Tuning a nanobody against a Filifactor alocis DUF6673 protein

A phenylalanine on one helix of the target, a DUF6673 family protein from Filifactor alocis, sits where the starting nanobody's framework, CDR2 and CDR3 meet. Every structure and change in binding described here comes from computation, not measurement.

Target: MAQFKRRNNVLDLDFDGVLFTVDPTKKEFLNAVNNFRKKAVEMQDLSDSEDFAKSFESALKGLVGCIDEMLGENAAKKIFGDSEINLFDCLDVIEYVMNSLQEFNAEKSKKYNIARVAR

Starting nanobody: EVQLQASGGGFVQPGGSLRLSCAASGSTSSTKMIGWFRQAPGKEREFVSAILNRLITASYYADSVKGRFTISRDNSKNTVYLQMNSLRAEDTATYYCAPILNPRSALEYPYWGQGTQVTVSS

Backbone model:
Amino acid sequence: MAQFKRRNNVLDLDFDGVLFTVDPTKKEFLNAVNNFRKKAVEMQDLSDSEDFAKSFESALKGLVGCIDEMLGENAAKKIFGDSEINLFDCLDVIEYVMNSLQEFNAEKSKKYNIARVAR
Amino acid sequence: EVQLQASGGGFVQPGGSLRLSCAASGSTSSTKMIGWFRQAPGKEREFVSAILNRLITASYYADSVKGRFTISRDNSKNTVYLQMNSLRAEDTATYYCAPILNPRSALEYPYWGQGTQVTVSS
């Protein structure tokens, strides 16, 4: 009996040997991306009358949550291990996911577009 | 090899405006966040503003400058601007721009380089 096999509709993500496979067409992933975009809008004009570090701690917690929503529970912990997590590391992870998603979507049509813009 | 150069300082009257620039030579595509800081004589260096402009565009301001200063980034020129309006005497300081490599210790960044002097005097 032939085994059912999924199409190549996955993101294979590699964070220095920590691997994730994500189906970018699943509702949970799409909701996580949408939630990140909403948080990004909320962050655009943050102003904090306290100190600068507290503002970034709040943003850091939010971004850790976004990573875990996109990649699965405890994903940020798996990627960073025991290292101190900072805002830049979180943004690098999310940027890698979002760029991989963009490349995934573009590659389904990219050979068509590449032939047009040769030269 | 990223070098940040602050410029655009000068002498202005209270209520006046200045625009500071923070430009990088070489590649700055890996620089995620740039901050403005200032230090008046005899005072500790303080945070003024920061901009994150990669995947997220976010701007941060100290309360003392909120509503008067606007930070922006021209990605095509890899240049960060600080538009300072409604300047007050207490804004007089040497202004520095620096990459923010660790947000938890951005105020403890050890390499400030040259700053640009802003003097607000009646």

With each chain numbered sequentially, that phenylalanine is target F52. Nearby, the binder's CDR2 lies against target F36, M43 and L91, while binder K32, R54 and R104 form salt bridges. Each design mutates the current lead, the best sequence so far.

Design 1. The predicted consequence of L55M, I56K and S59A is weakened binding. In the starting binder, L55 and I56 share a largely nonpolar surface around target F36, while S59 only skims the target. The variant cannot be placed reliably. Burying lysine's charge is a plausible cost, though the mutations are not separated.

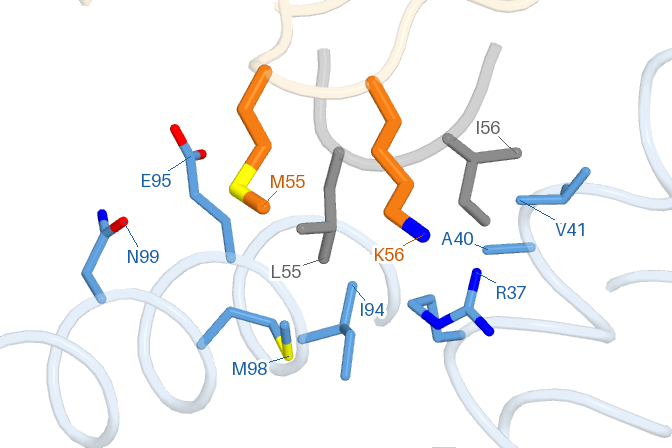
L55M and I56K near target A40, I94 and M98, with old side chains gray, new ones orange and target residues blue. Here and below, any dashes link polar atoms that lie close in one sampled model; some don't hold up in repeat predictions, and the text doesn't count them.

Design 2. Once T57S is made, the modelled interaction is preserved, and the current lead stays. This CDR2 threonine only brushes target Q44, and serine is similarly peripheral beside target M43 and Q44. The deleted methyl group seems to do little.

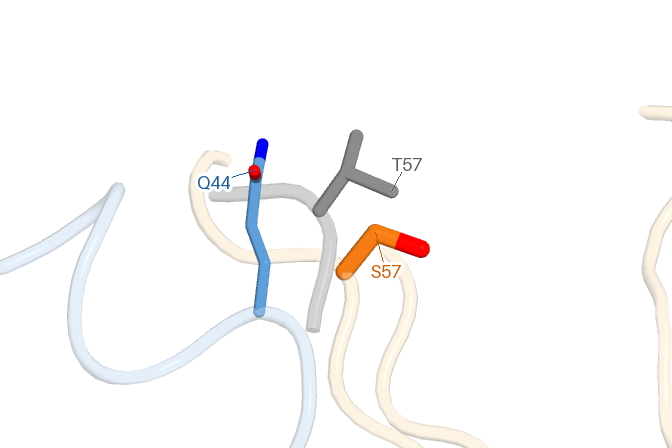
T57S beside target Q44.

Design 3. For predicted binding, K32N is beneficial, and it enters the current lead. The CDR1 lysine rests on target F88 and pairs with target D92. Asparagine keeps the ring contact without the salt bridge, while binder R54 gains packing on target L91 and binder P103 on target F52. Stripping water from charges is costly, so the lysine's bridge may not have paid for itself.

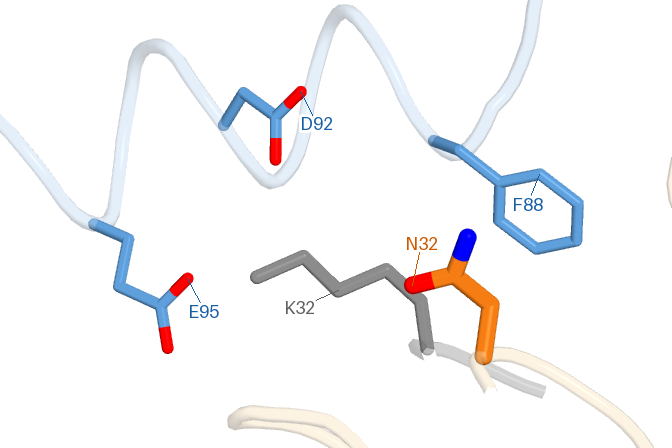
K32N near target F88, D92 and E95.

Design 4. From what the model says, combining M33Y, L101I and R104D likely diminishes binding greatly, and no dependable pose emerges. In the current lead, M33 touches target F52 and F88, L101 grazes target F88, and R104 bridges to target E57 and E84. Aspartate would face those acids with their own charge, but the loss cannot be assigned to it alone.

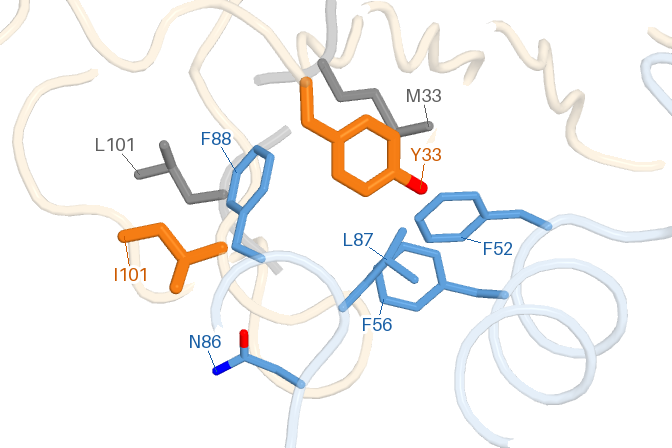
M33Y and L101I near target F52, F56 and F88.

Design 5. Introducing L52G, A58G and L101F sharply lowers the binder's predicted affinity and leaves its placement uncertain. Binder L52 had covered target F88 and L91, and binder A58 had met target M43. The glycines remove that packing and may loosen CDR2, while the larger ring in CDR3 could add crowding.

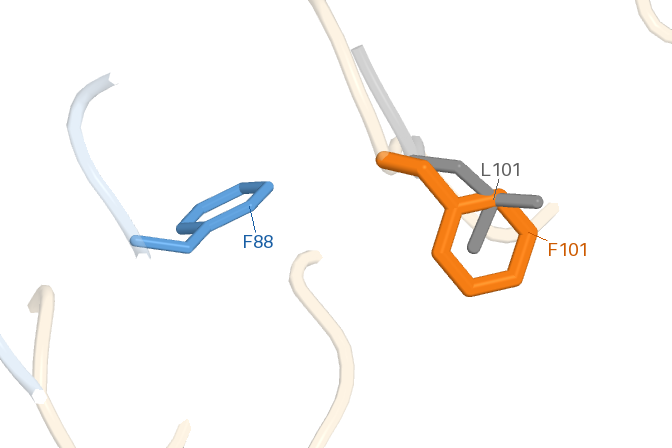
L101F beside target F88, with the variant laid onto the earlier design's pose.

Design 6. L52Y, compared with the current lead, produces looser predicted binding. Leucine contacts target F88 and L91, whereas tyrosine meets target L91 and E95 in a shifted pose. Binder I56 gains a backbone hydrogen bond to target E95, but binder M33 and A50 leave target F52, and binder N32 leaves target F88. The ring seems too bulky for the original seating.

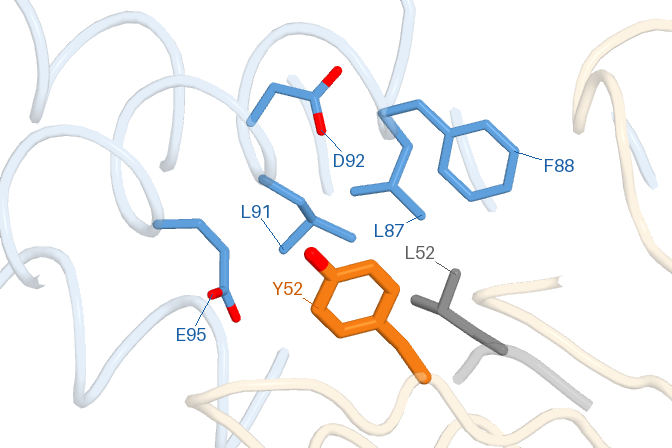
L52Y near target F88, L91 and E95.

Design 7. The expected consequence of A50V, R54A and R104I is greatly weakened binding, with no trustworthy pose. In the current lead, R54 pairs with target D92 and E95, and R104 with target E57 and E84. Nonpolar replacements cannot keep those salt bridges, a likely cost. Valine may also crowd target F52, where binder A50 rests.

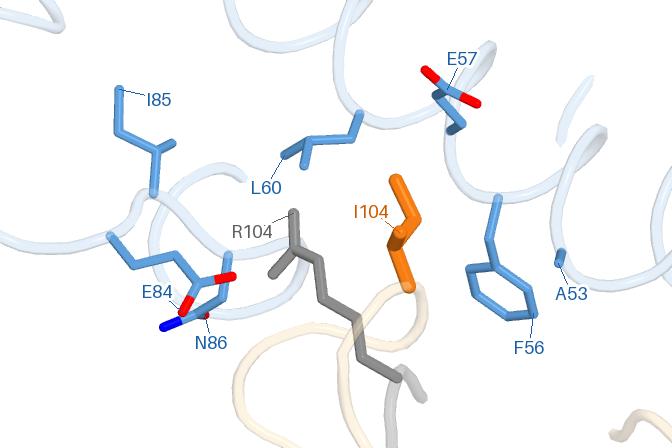
R104I near target F56, E57 and E84.

Design 8. Once S59Y is made, the computed interaction stays about level, so the current lead is kept. The CDR2 serine lightly touches target L46, and tyrosine only skirts target Q44 and S47. Binder A50 and L52 lose contact with target F52 and F88 respectively, at no evident net cost.

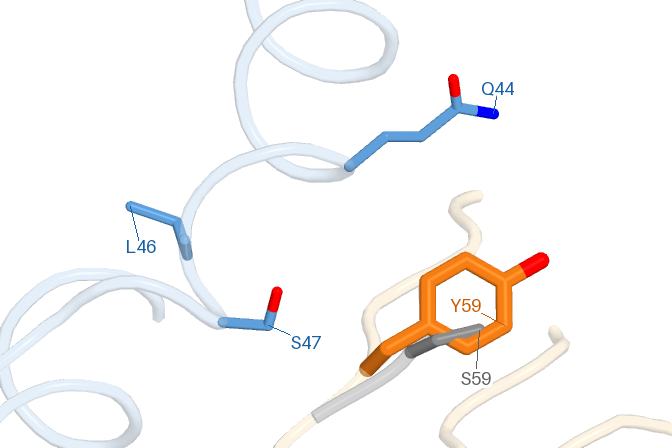
S59Y near target Q44, L46 and S47.

Design 9. For binding to the target, N32R is predicted to be detrimental. Asparagine sits against target F88, but the arginine variant has no reliable pose to inspect. Both lysine and arginine now trail asparagine, suggesting that a long, positive side chain suits this spot poorly despite the nearby target D92.

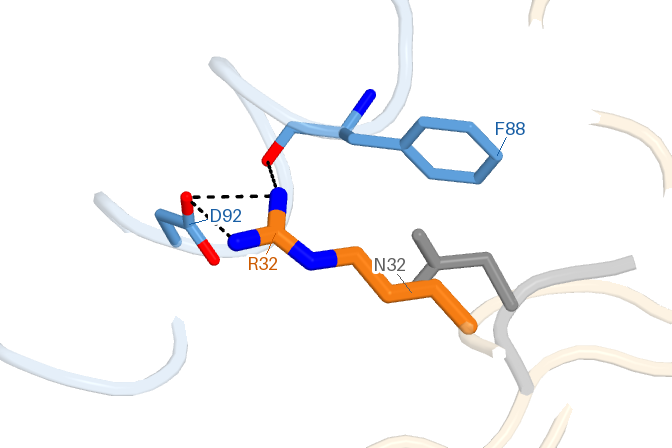
N32R beside target F88 and D92.

Design 10. According to the model, M33Y alone likely diminishes binding severely. The flexible CDR1 methionine fits against target F52 and F88, where a rigid, wider ring may lack room, although no convincing pose is available to confirm this. The mutation could explain design 4 by itself, so the separate effect of R104D remains unknown.

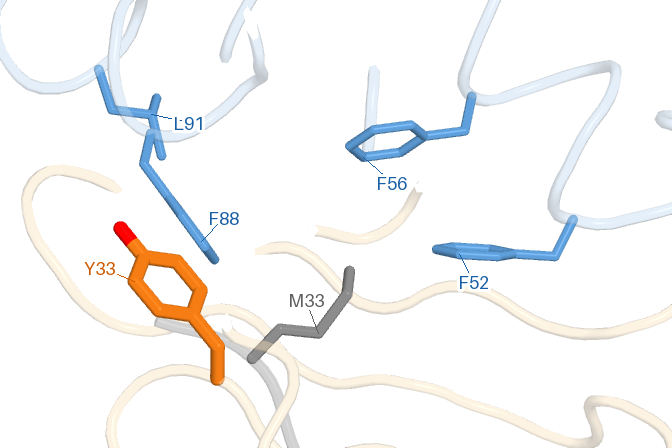
M33Y among target F52, F56, F88 and L91.

Design 11. Introducing L55P, S59A and I100P lowers expected affinity steeply, leaving the complex poorly defined. Binder L55 had leaned on target F36 and E95, binder I100 had met target F52, and binder S59 was marginal. Proline restricts the backbone and removes its amide hydrogen, so CDR2, CDR3 or both may be distorted.

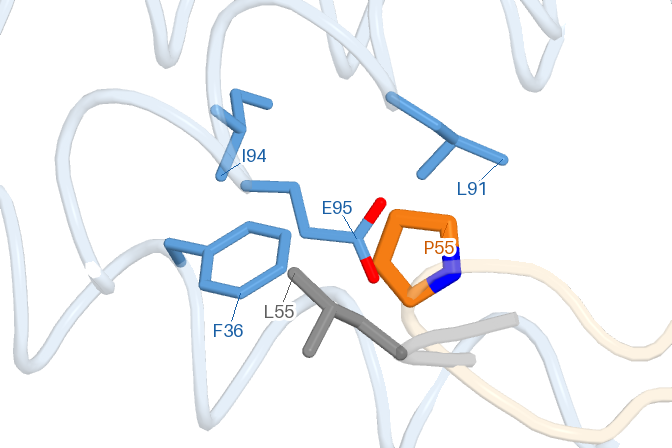
L55P near target F36, I94 and E95, with the variant laid onto the earlier design's pose.

Design 12. L55I, set against the current lead, produces tighter predicted binding and is carried forward. Isoleucine keeps leucine's contacts with target F36 and E95, reaches target M98, and adds a backbone hydrogen bond to E95. The side chains are isomers, so the gain probably comes from shape: branching closer to the backbone may seat CDR2 better against the helix.

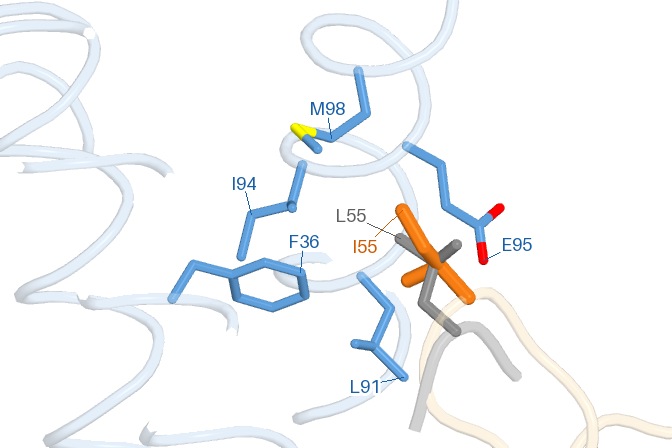
L55I near target F36, E95 and M98.

Design 13. For modelled binding, the combination of T31G, A58L and S59Y is beneficial and becomes the current lead. Where binder A58 touched target Q44, leucine reaches the hydrophobic target residues M43, L46 and L87. Binder Y59 replaces a glancing serine, lying against target Q44 and D45 and making backbone-to-backbone hydrogen bonds with target Q44 and L46. Binder position 31 has no stable contact before or after. Since S59Y alone was neutral earlier, leucine may help anchor this stretch, but the credit belongs to the set.

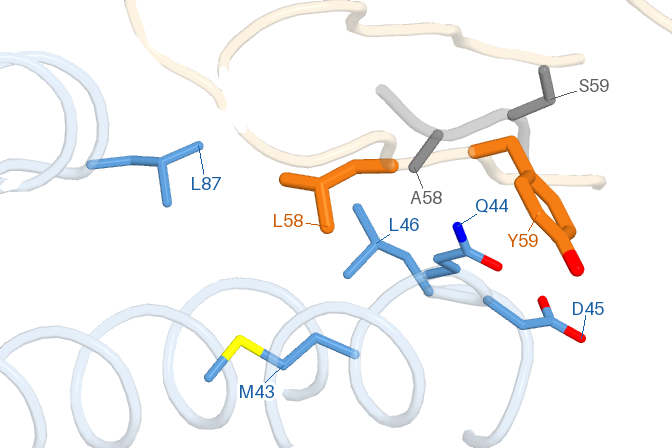
S59Y and A58L near target M43, Q44, L46 and L87.

Design 14. The model indicates that S29I, I100V and N102D together likely leave binding unchanged, and they are not kept. Binder position 29 makes no lasting contact either way. In CDR3, valine trades a faint touch on target F88 for packing on target F52, while the new aspartate lies near the like-charged target E84. Gains and costs may cancel.

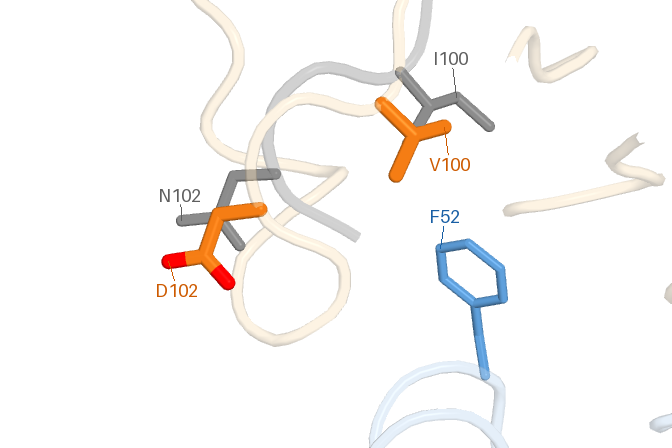
I100V and N102D, shown with target F52.

Design 15. Introducing L52F greatly lowers predicted affinity. Leucine rests on target F88, and phenylalanine extends that contact to target L87 and L91. However, binder R54 comes off target L91, and binder I55 loses its hydrogen bond to target E95. As with tyrosine, a ring here seems to disturb its neighbours, though the contacts hardly explain so large a drop.

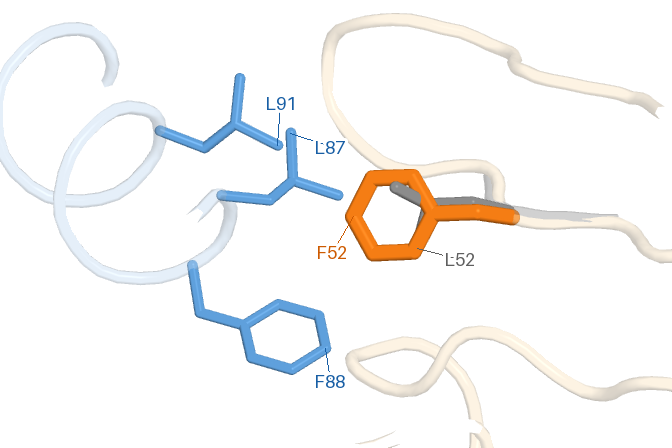
L52F near target L87, F88 and L91.

Design 16. T57S, Y59F and P103F, compared with the current lead, produce looser computed binding. Binder S57 now packs against target Q44, but F59 lacks the backbone hydrogen bonds that tyrosine made, and binder Y61 loses its bond to target S47. Binder F103 keeps proline's contacts with target F52 and F56 while exchanging target F88 for A53. T57S was neutral earlier, so suspicion falls on one or both phenylalanines.

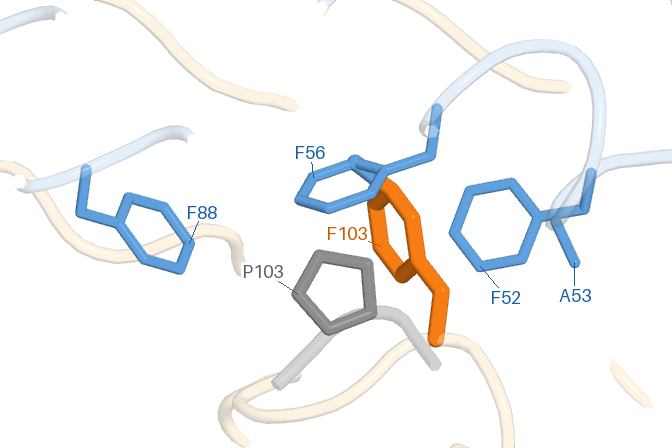
P103F among target F52, A53, F56 and F88.

Design 17. The predicted consequence of L58Y, I100G and L101A is much weaker binding, without a credible pose. Tyrosine may overfill the space that binder L58 occupies among target M43, L46 and L87. Binder I100 and L101 only graze target F88, yet trimming them could unsettle CDR3. These explanations cannot be separated.

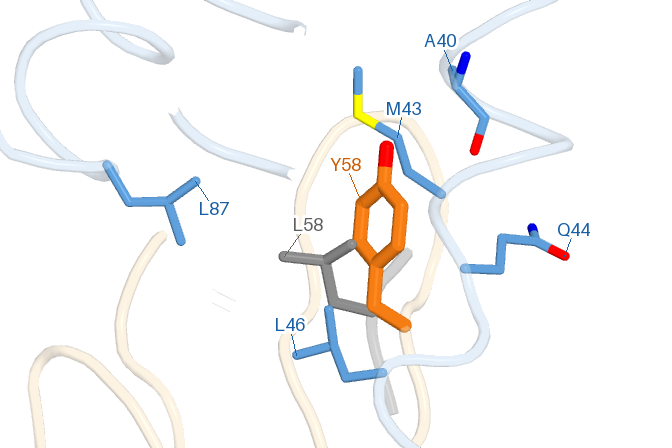
L58Y near target M43, L46 and L87, with the variant laid onto the earlier design's pose.

The best overall is design 13, carrying T31G, K32N, L55I, A58L and S59Y. It is predicted to bind far better than the start, with moderate confidence in the modelled interface.

Final nanobody: EVQLQASGGGFVQPGGSLRLSCAASGSTSSGNMIGWFRQAPGKEREFVSAILNRIITLYYYADSVKGRFTISRDNSKNTVYLQMNSLRAEDTATYYCAPILNPRSALEYPYWGQGTQVTVSS

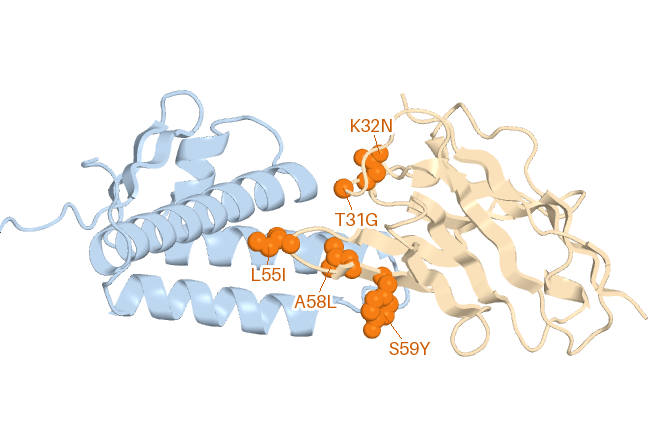
The final complex, with the target pale blue, the binder pale orange and side chains that differ from the start as orange spheres.

Against this target, the predictions favor an aliphatic CDR2: leucine at binder position 52 against target F88, isoleucines at 55 and 56 around target F36, and leucine at 58 among target M43, L46 and L87. Binder L58 is supported only together with G31 and Y59, whose backbone pairs with target Q44 and L46. Beside them, the binder's framework Y60 and Y61 engage target S47.

Around target F52 and F88, the favored binder keeps a flexible methionine at 33 and a compact proline at 103, with asparagine preferred to lysine or arginine at 32. It retains R54 facing target D92 and E95, and R104 facing target E57 and E84, although neither arginine is tested alone.

The predictions argue most directly against tyrosine or phenylalanine at binder position 52 and tyrosine at 33. More tentatively, because the evidence comes from combined mutations, they discourage a charge at 56, removal of those arginines, and new glycines or prolines in place of the hydrophobic residues of CDR2 and CDR3.